The target is the DNA/RNA-binding protein Alba from Thermoproteota.

Target sequence: MAVEENVVVIGKKPVTDYVLAAILLFNEGYDEVIIKGQGNNVSKAVDVYNALANRLQDGIELVDVKIDSVERGRRLVPVIEIKVRRKIV

Starting antibody Fv, numbered sequentially along each chain: VH: QVQLVQSGAEVKKPGASVKVSCKGSGYYIKFRYIHWVRQAPGQRLEWIGEIYPLEDRIKYNQKFKGRVTLTVDISASTAYMELSSLRSEDTAVYYCARLFGTRGKNIWGQGTLVTVSS VL: DVVMTQSPLSLPVTPGEPASISCRSSQSLLDSNGNTYLNWYLQKPGQSPQLLIYGASNRASGVPDRFSGSGSGTDFTLKISRVEAEDVGVYYCMQTLELPFTFGQGTKVEIK

In silico complex, binder last:
């Protein structure tokens, strides 16, 4: 899989790590960041979005939410992609 | 200022191992990919692998599977590449890099020459 | 692995004149979202490589506007509208669609 720099893939680390990762991407000049959760991390991706939105308030906007599935062998694994855009306030 | 500073040149015999260090400064190494790339004399650049601590992600070019190990010491802000069972064709300059820093943060280390000779 | 093929491999140039480098991939580098996974790097003599173009056509920060990239699918071109002495070195295309990431052979640009 190709590496996309503006994607924060949610895993086992604390929510605050992923919030900081998103903020650091905005600070490096990306206008949009994608928060991606798969399987057991779908709900955690929403938690990260909510924590990011709570900290940045009107400084970001929710652009899109993509709900999908990917195949892992014989199983479908749920996927969420939450796209947020930095607003200039 | 973002920098990647690599350890010095190494001369090794066939069958030995080498461990190249790559110290990052000016950013948080936990939150970025570090890639390793090499260039043998007169040859094209060759991707060795990548490591990203935030995602617990380590990927290797299958050409090197079983011989290369990538690690990061987050507290020391230092990435390492270890290549084992060295052969003469492993003689190359080895680079660490933030390969995709498209917003002006594409940074390569200065390179580390590894010479494998008997 | 995706094979990347550059031409020419050697490109002597006259300062002030345009230069053009071709890169071809063994498979399309375009994804379903319209993103193209092709970068160009320059390795000046005695230096580490540096990023020039990403996504086939986007200049990296600090890269002069005389450099431009174009192409899609499997065929890509890097152009230098007016070559300067500081542009000498080896130019590489690299695909970033699939692991392992792979580079072209390089094109050595030198002043004739």
């Amino acid at each position: 899989m190709a590496v996309e720099e503006n994607v924060v893939v949610i895993g086992k680390k604390p929510v605050t790590d992923y919030v900081l990762a998103a903020i650091l991407l905005f600070n490096e000049g990306y206008d949009e960041v994608i928060i991606k959760g798969q399987g057991n991390n779908v709900s955690k991706a929403v938690d990260v979005y909510n924590a990011l939105a709570n900290r940045l308030q009107d400084g970001i906007e929710l652009v899109d939410v993509k709900i999908d599935s990917v195949e892992r062998g014989r199983r479908l694994v749920p996927v969420i992609e939450i796209k947020v855009r930095r607003k200039i306030v | 200022q973002v920098q990647l500073v690599q350890s010095g040149a190494e001369v090794k015999k066939p069958g030995a191992s080498v461990k190249v260090s790559c110290k990052g400064s000016g950013y948080y190494i936990k939150f970025r990919y570090i890639h390793w790339v090499r260039q043998a004399p007169g040859q094209r650049l060759e991707w060795i692998g990548e490591i990203y601590p935030l995602e617990d992600r380590i990927k290797y070019n299958q050409k090197f599977k079983g011989r290369v190990t990538l690690t990061v010491d987050i507290s020391a802000s230092t990435a390492y590449m270890e290549l084992s069972s060295l052969r003469s064709e492993d003689t190359a300059v080895y680079y660490c890099a933030r390969l995709f820093g498209t917003r002006g943060k594409n940074i390569w280390g200065q390179g580390t020459l590894v010479t494998v000779s008997s | 692995d995706v094979v990347m093929t550059q031409s020419p491999l050697s490109l002597p140039v006259t300062p002030g004149e345009p230069a053009s480098i071709s890169c071809r991939s063994s498979q399309s580098l375009l994804d379903s979202n319209g993103n193209t996974y092709l970068n160009w790097y320059l390795q000046k003599p005695g230096q580490s490589p540096q990023l020039l173009i990403y996504g086939a056509s986007n200049r990296a920060s600090g890269v002069p506007d005389r450099f431009s990239g174009s192409g899609s699918g499997t065929d890509f071109t890097l152009k230098i509208s007016r070559v300067e002495a500081e542009d000498v070195g080896v130019y590489y295309c690299m695909q970033t669609l699939e692991l392992p990431f792979t580079f072209g052979q390089g094109t050595k640009v030198e002043i004739k």

All structures and changes in binding described here are predicted, not measured.

Trial 1 makes two heavy-chain (H:) swaps, H:D56Y and H:R103P. H:Asp56 forms a salt bridge with target Lys13, and H:Arg103 rests against Tyr30 (target residues carry no prefix). The variant is predicted to be a far weaker binder than the start. It cannot be placed reliably on the target; the lost charge pair or a proline-constrained CDR-H3 could be responsible.

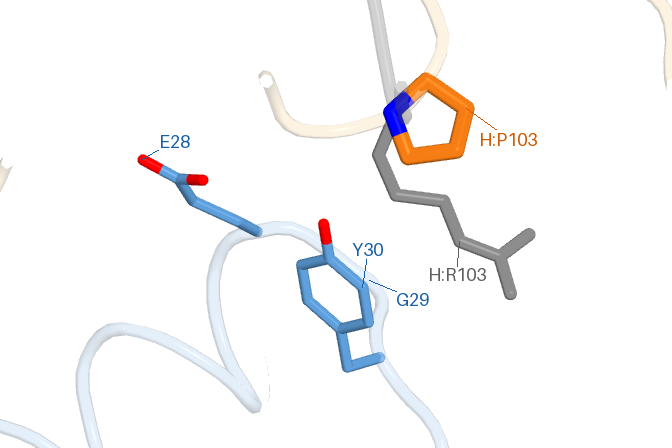
H:R103P is overlaid on the earlier pose, with the old side chain gray, the new one orange, and target Glu28, Gly29 and Tyr30 blue. Each close-up shows one of several predicted models, with close polar atoms joined by dashes; the description keeps to bonds found in a majority of the models.

Trial 2 makes the light-chain (L:) swap L:L97A, where leucine shares a backbone-to-backbone hydrogen bond with Ala2. The computed outcome is flat for binding, and the start is retained. Alanine only grazes Met1 and Ala2, so the leucine side chain probably contributes little.

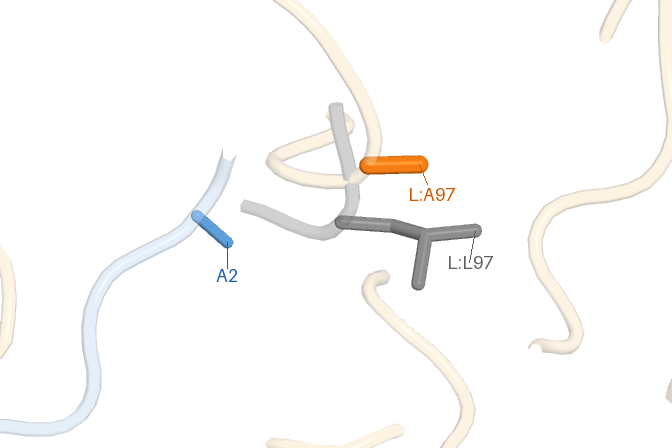
L:L97A is shown with target Ala2.

Trial 3 combines H:R32L and H:E50S. H:Arg32 lies against Leu25 and pairs with Glu28, while H:Glu50 brushes Val3. The combination is predicted to be binding-neutral and is not kept. H:Leu32 scarcely reaches Glu28, and H:Ser50 has no stable partner. The binder shifts, and new hydrogen bonds from H:His35 to Glu5 and from H:Glu55 to the Val9 backbone may offset the lost salt bridge.

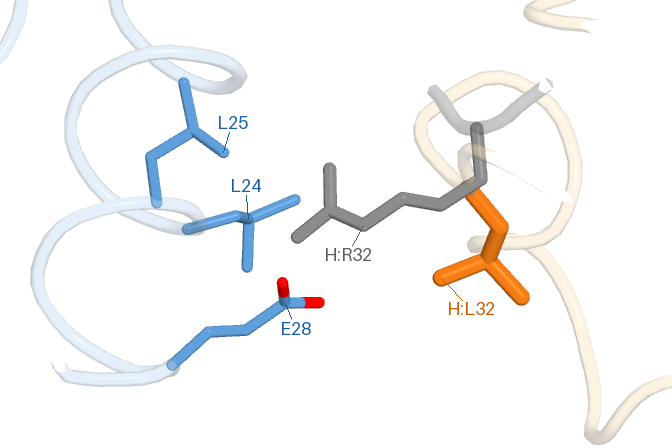
H:R32L is shown with target Leu24, Leu25 and Glu28.

Trial 4 replaces the same arginine through H:R32F and adds H:F100L, where phenylalanine contacts Val3 and Glu5. The model suggests that affinity is far higher than before, making this the best design so far. H:Phe32 spreads across Leu24, Leu25 and Glu28, H:Leu100 makes a backbone hydrogen bond with Tyr30, and H:Glu55 now bonds to Tyr18. A broad ring plausibly suits this largely nonpolar helix face, although neither swap is tested alone.

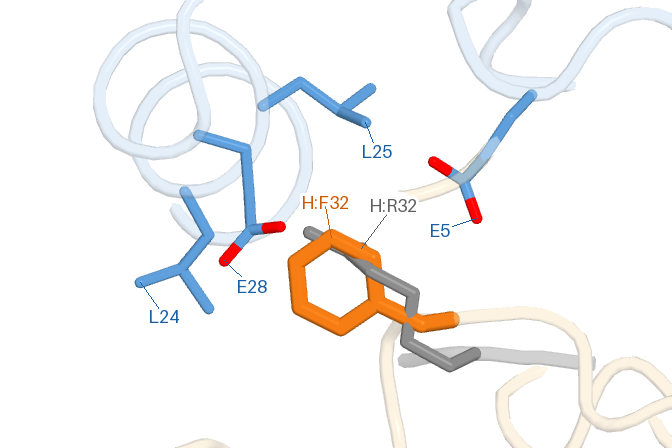
H:R32F is shown with target Glu5, Leu24, Leu25 and Glu28.

Trial 5 tests H:Y33F at a tyrosine lying against Val3 and Glu5. With this swap, the binder is expected to grip the target worse. Phenylalanine touches the same residues, so the contacts do not explain why the hydroxyl matters.

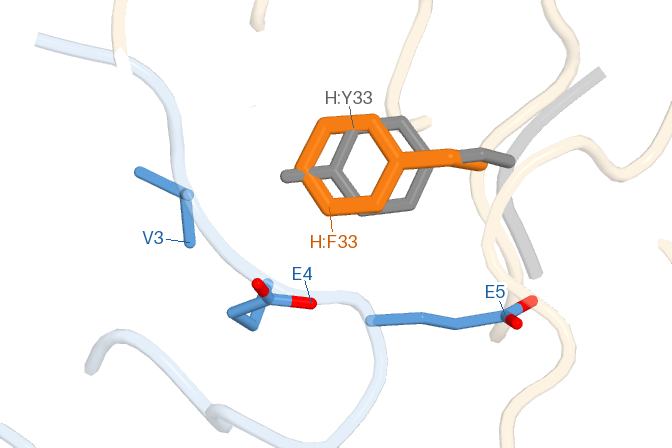
H:Y33F is shown with target Val3, Glu4 and Glu5.

Trial 6 pairs H:L54I with H:T102K. H:Leu54 sits against Lys13, Asp17 and Tyr18, with a backbone hydrogen bond to Lys13, while H:Thr102 has no lasting contact. The variant is the weaker binder in the prediction. H:Lys102 engages Tyr30, but H:Ile54, though keeping the hydrogen bond, packs only against Tyr18, and H:Glu55 leaves that tyrosine. Branching nearer the backbone may make isoleucine a poorer fit, though the lysine could also contribute.

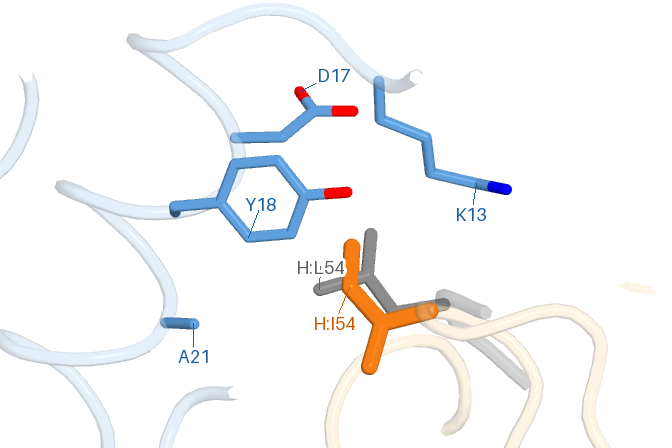
H:L54I is shown with target Lys13, Asp17, Tyr18 and Ala21.

Trial 7 applies L:D31M to a CDR-L1 aspartate close to the likewise negative Glu4. The swap is a predicted gain for binding and is carried forward. Methionine only skims Ala2, while H:Leu100 gains Val3 and Glu5, and L:Tyr37 replaces other light-chain contacts with Ala2. Relief of charge repulsion is the likely benefit.

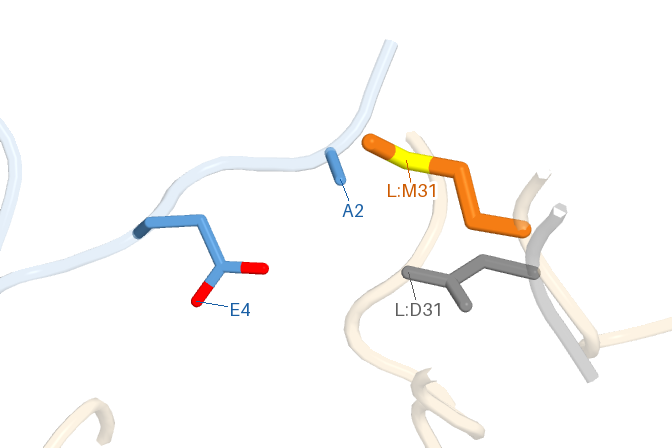
L:D31M is shown with target Ala2 and Glu4.

Trial 8 introduces H:K105F at a lysine that just reaches Glu28. The model puts affinity far lower than before and yields no dependable bound structure. So light a contact does not explain the drop; the lysine may support the CDR-H3 conformation or complement the acidic surface nearby.

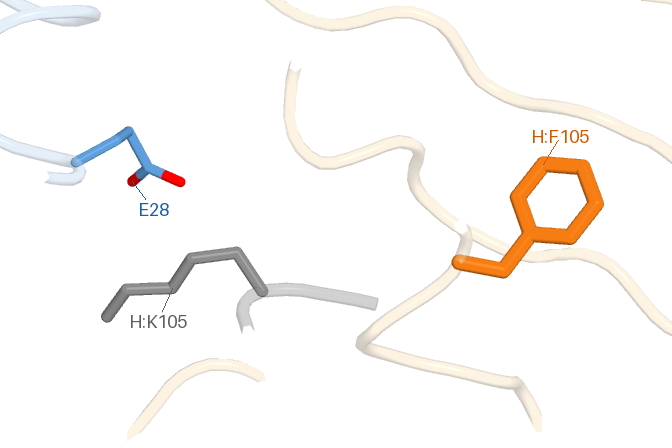
H:K105F is overlaid on the earlier pose beside target Glu28.

Trial 9 combines H:R98K and L:Y37L. H:Arg98 forms salt bridges with Glu5 and Glu28, while L:Tyr37 lies against Ala2 and Glu4 and hydrogen-bonds to the latter. With both swaps, the modelled binder grips the target far worse. H:Lys98 holds only Glu28, and L:Leu37 loses steady contact. Lysine probably cannot span both acids as arginine's guanidinium does, and leucine lacks tyrosine's reach and hydroxyl; either loss could dominate.

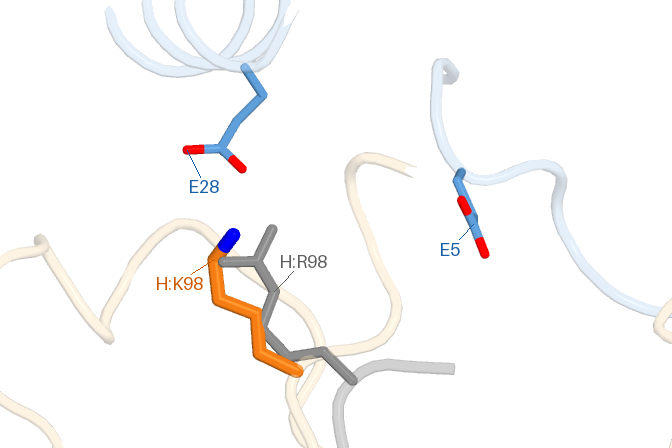
H:R98K is shown with target Glu5 and Glu28.

Trial 10 tests H:R103Y, where arginine lightly contacts Gly29, Tyr30 and Asp31. Against the best design so far, the computed outcome is negative for binding. Tyrosine settles onto Gly29 and Tyr30, but H:Leu100 loses Val3 and Glu5, and L:Tyr37 loses Ala2. The local packing seems to cost contact with the target's N-terminus, and removing a positive charge near Asp31 may also hurt.

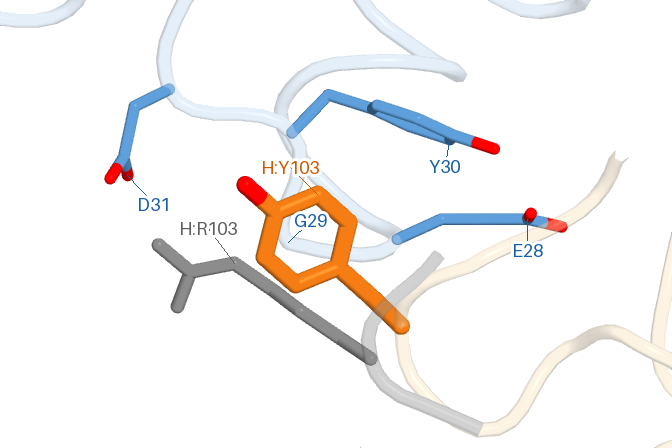
H:R103Y is shown with target Glu28, Gly29, Tyr30 and Asp31.

Trial 11 makes L:N35K and L:E98Q, at residues that graze Glu4 and Met1, respectively. The pair is a predicted gain for binding and joins the best design so far. Both contacts stay marginal, while H:Thr102 gains Gly29 and H:Phe32 loses Leu25. Each swap makes the binder more positive, which may favor the acidic N-terminal segment at a distance.

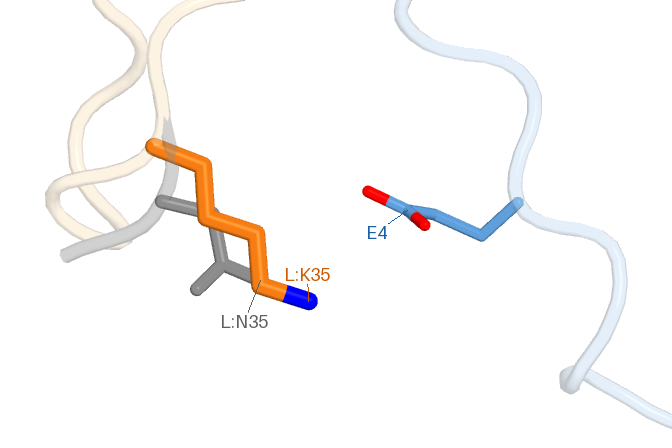
L:N35K is shown with target Glu4.

Trial 12 applies L:M31R to the methionine that skims Ala2. The model suggests that the swap leaves affinity lower than before. Arginine lies against Met1 and hydrogen-bonds to the Ala2 backbone, while H:Leu54 loses its packing against Lys13. The new contacts may not repay the cost of partly burying a charge, so added positive charge does not appear to help everywhere.

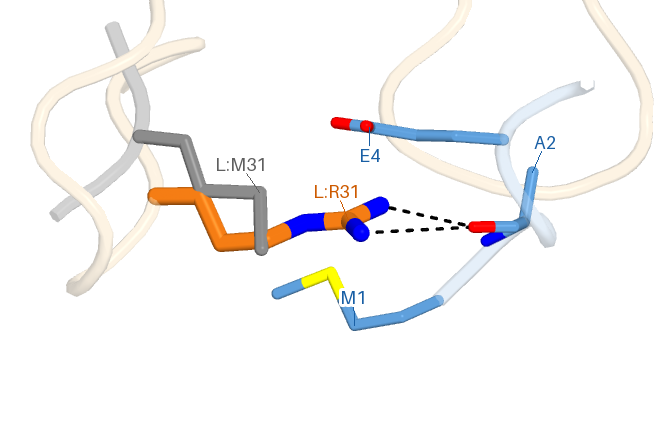
L:M31R is shown with target Met1, Ala2 and Glu4.

Trial 13 introduces H:R98N at the arginine bridging Glu5 and Glu28. With it, the binder is predicted to grip far worse. No trustworthy complex emerges, but a short, neutral asparagine can form neither salt bridge, which points to the arginine as an anchor.

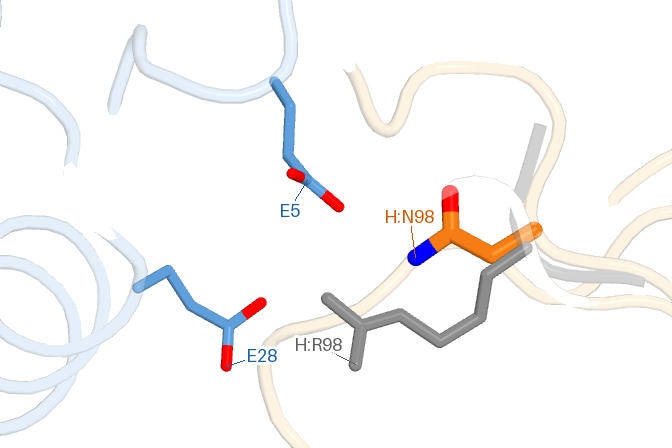
H:R98N is overlaid on the earlier pose beside target Glu5 and Glu28.

Trial 14 tests H:T102E, where threonine rests on Gly29 and Tyr30 and makes a backbone hydrogen bond with Tyr30. The variant is predicted to be a weaker binder than the best design so far. Glutamate keeps only the packing against Tyr30, whose hydrogen bond passes to H:Leu100. A negative charge is probably unwelcome near Glu28 and Asp31.

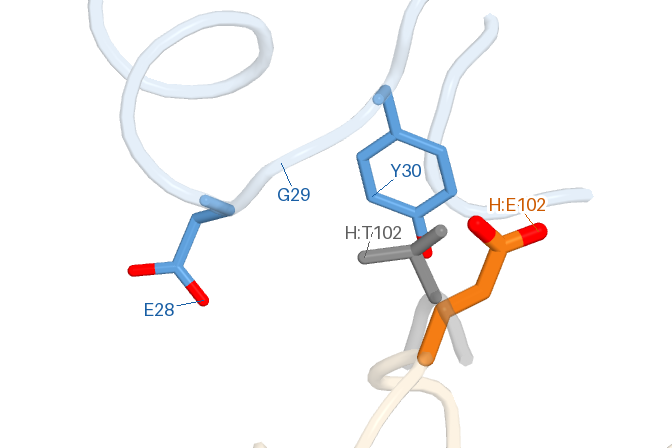
H:T102E is shown with target Glu28, Gly29 and Tyr30.

Trial 15 pairs H:R57W with L:M31V, at residues that brush Val9 and Ala2, respectively. Together they are a large computed loss for binding. H:Trp57 presses against Val9, but L:Val31 has no stable contact, H:Leu54 loses its hydrogen bond to Lys13, and H:Thr102 no longer packs against Gly29 and Tyr30. The bulky indole may unseat the binder, although valine's share is unresolved.

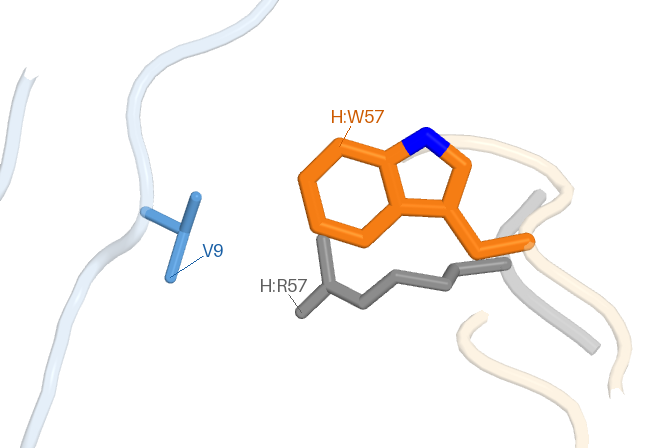
H:R57W is shown with target Val9.

Trial 16 combines H:F32L and L:T96N. H:Phe32 covers Glu5, Leu24 and Glu28, while L:Thr96 just reaches Ala2. Modelled affinity is lower than before. Neither new residue holds a contact, and CDR-H2 rearranges, losing packing against Lys13 and Asp17 and the hydrogen bond to Tyr18. As in trial 3, leucine seems too small for this site, though both trials include a second swap.

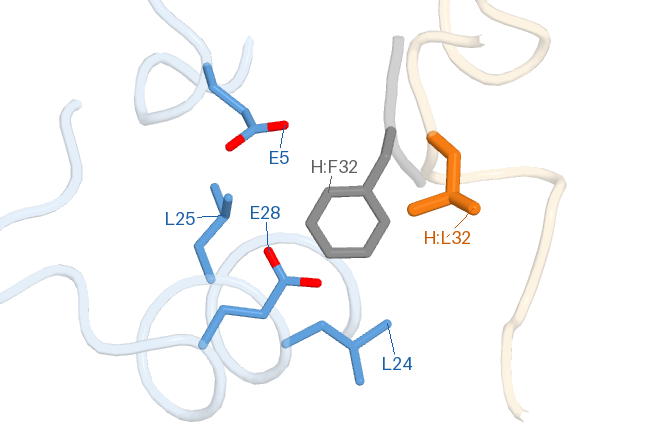
H:F32L is shown with target Glu5, Leu24, Leu25 and Glu28.

The best design overall comes from trial 11 and carries H:R32F, H:F100L, L:D31M, L:N35K and L:E98Q. It is predicted to bind far better than the start, with a confidently modelled interface.

Final design: VH: QVQLVQSGAEVKKPGASVKVSCKGSGYYIKFFYIHWVRQAPGQRLEWIGEIYPLEDRIKYNQKFKGRVTLTVDISASTAYMELSSLRSEDTAVYYCARLLGTRGKNIWGQGTLVTVSS VL: DVVMTQSPLSLPVTPGEPASISCRSSQSLLMSNGKTYLNWYLQKPGQSPQLLIYGASNRASGVPDRFSGSGSGTDFTLKISRVEAEDVGVYYCMQTLQLPFTFGQGTKVEIK

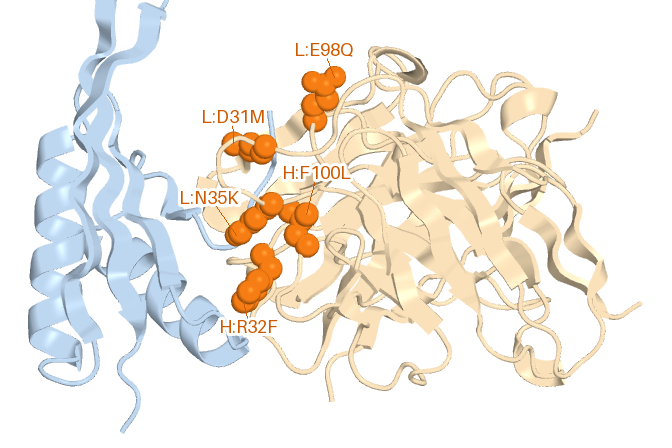
The final complex is shown with the target pale blue, the binder pale orange and side chains that differ from the start as orange spheres.

Against Alba, the predictions favor H:Arg98 spanning Glu5 and Glu28, and aromatic cover of the helix face at Leu20, Ala21 and Leu24 by H:Tyr28, H:Phe31 and H:Phe32. Near the start of that helix, they favor positive H:Lys30 at Asp17, with nonpolar H:Leu54 and hydrogen-bonding H:Glu55 at Tyr18. The loop from Gly29 to Asp31 is matched by small, neutral H:Thr102 and positive H:Arg103, which pairs with Asp31 in the final model. The N-terminal segment is held by H:Tyr33, H:Leu100, L:Tyr37 and the L:Leu97 backbone, with neutral L:Met31 and a less acidic light chain preferred alongside. The predictions disfavor acids beside the target's acids, replacement of H:Arg98, aromatics in place of H:Arg103 or H:Lys105, and larger side chains that gain a local contact while loosening others.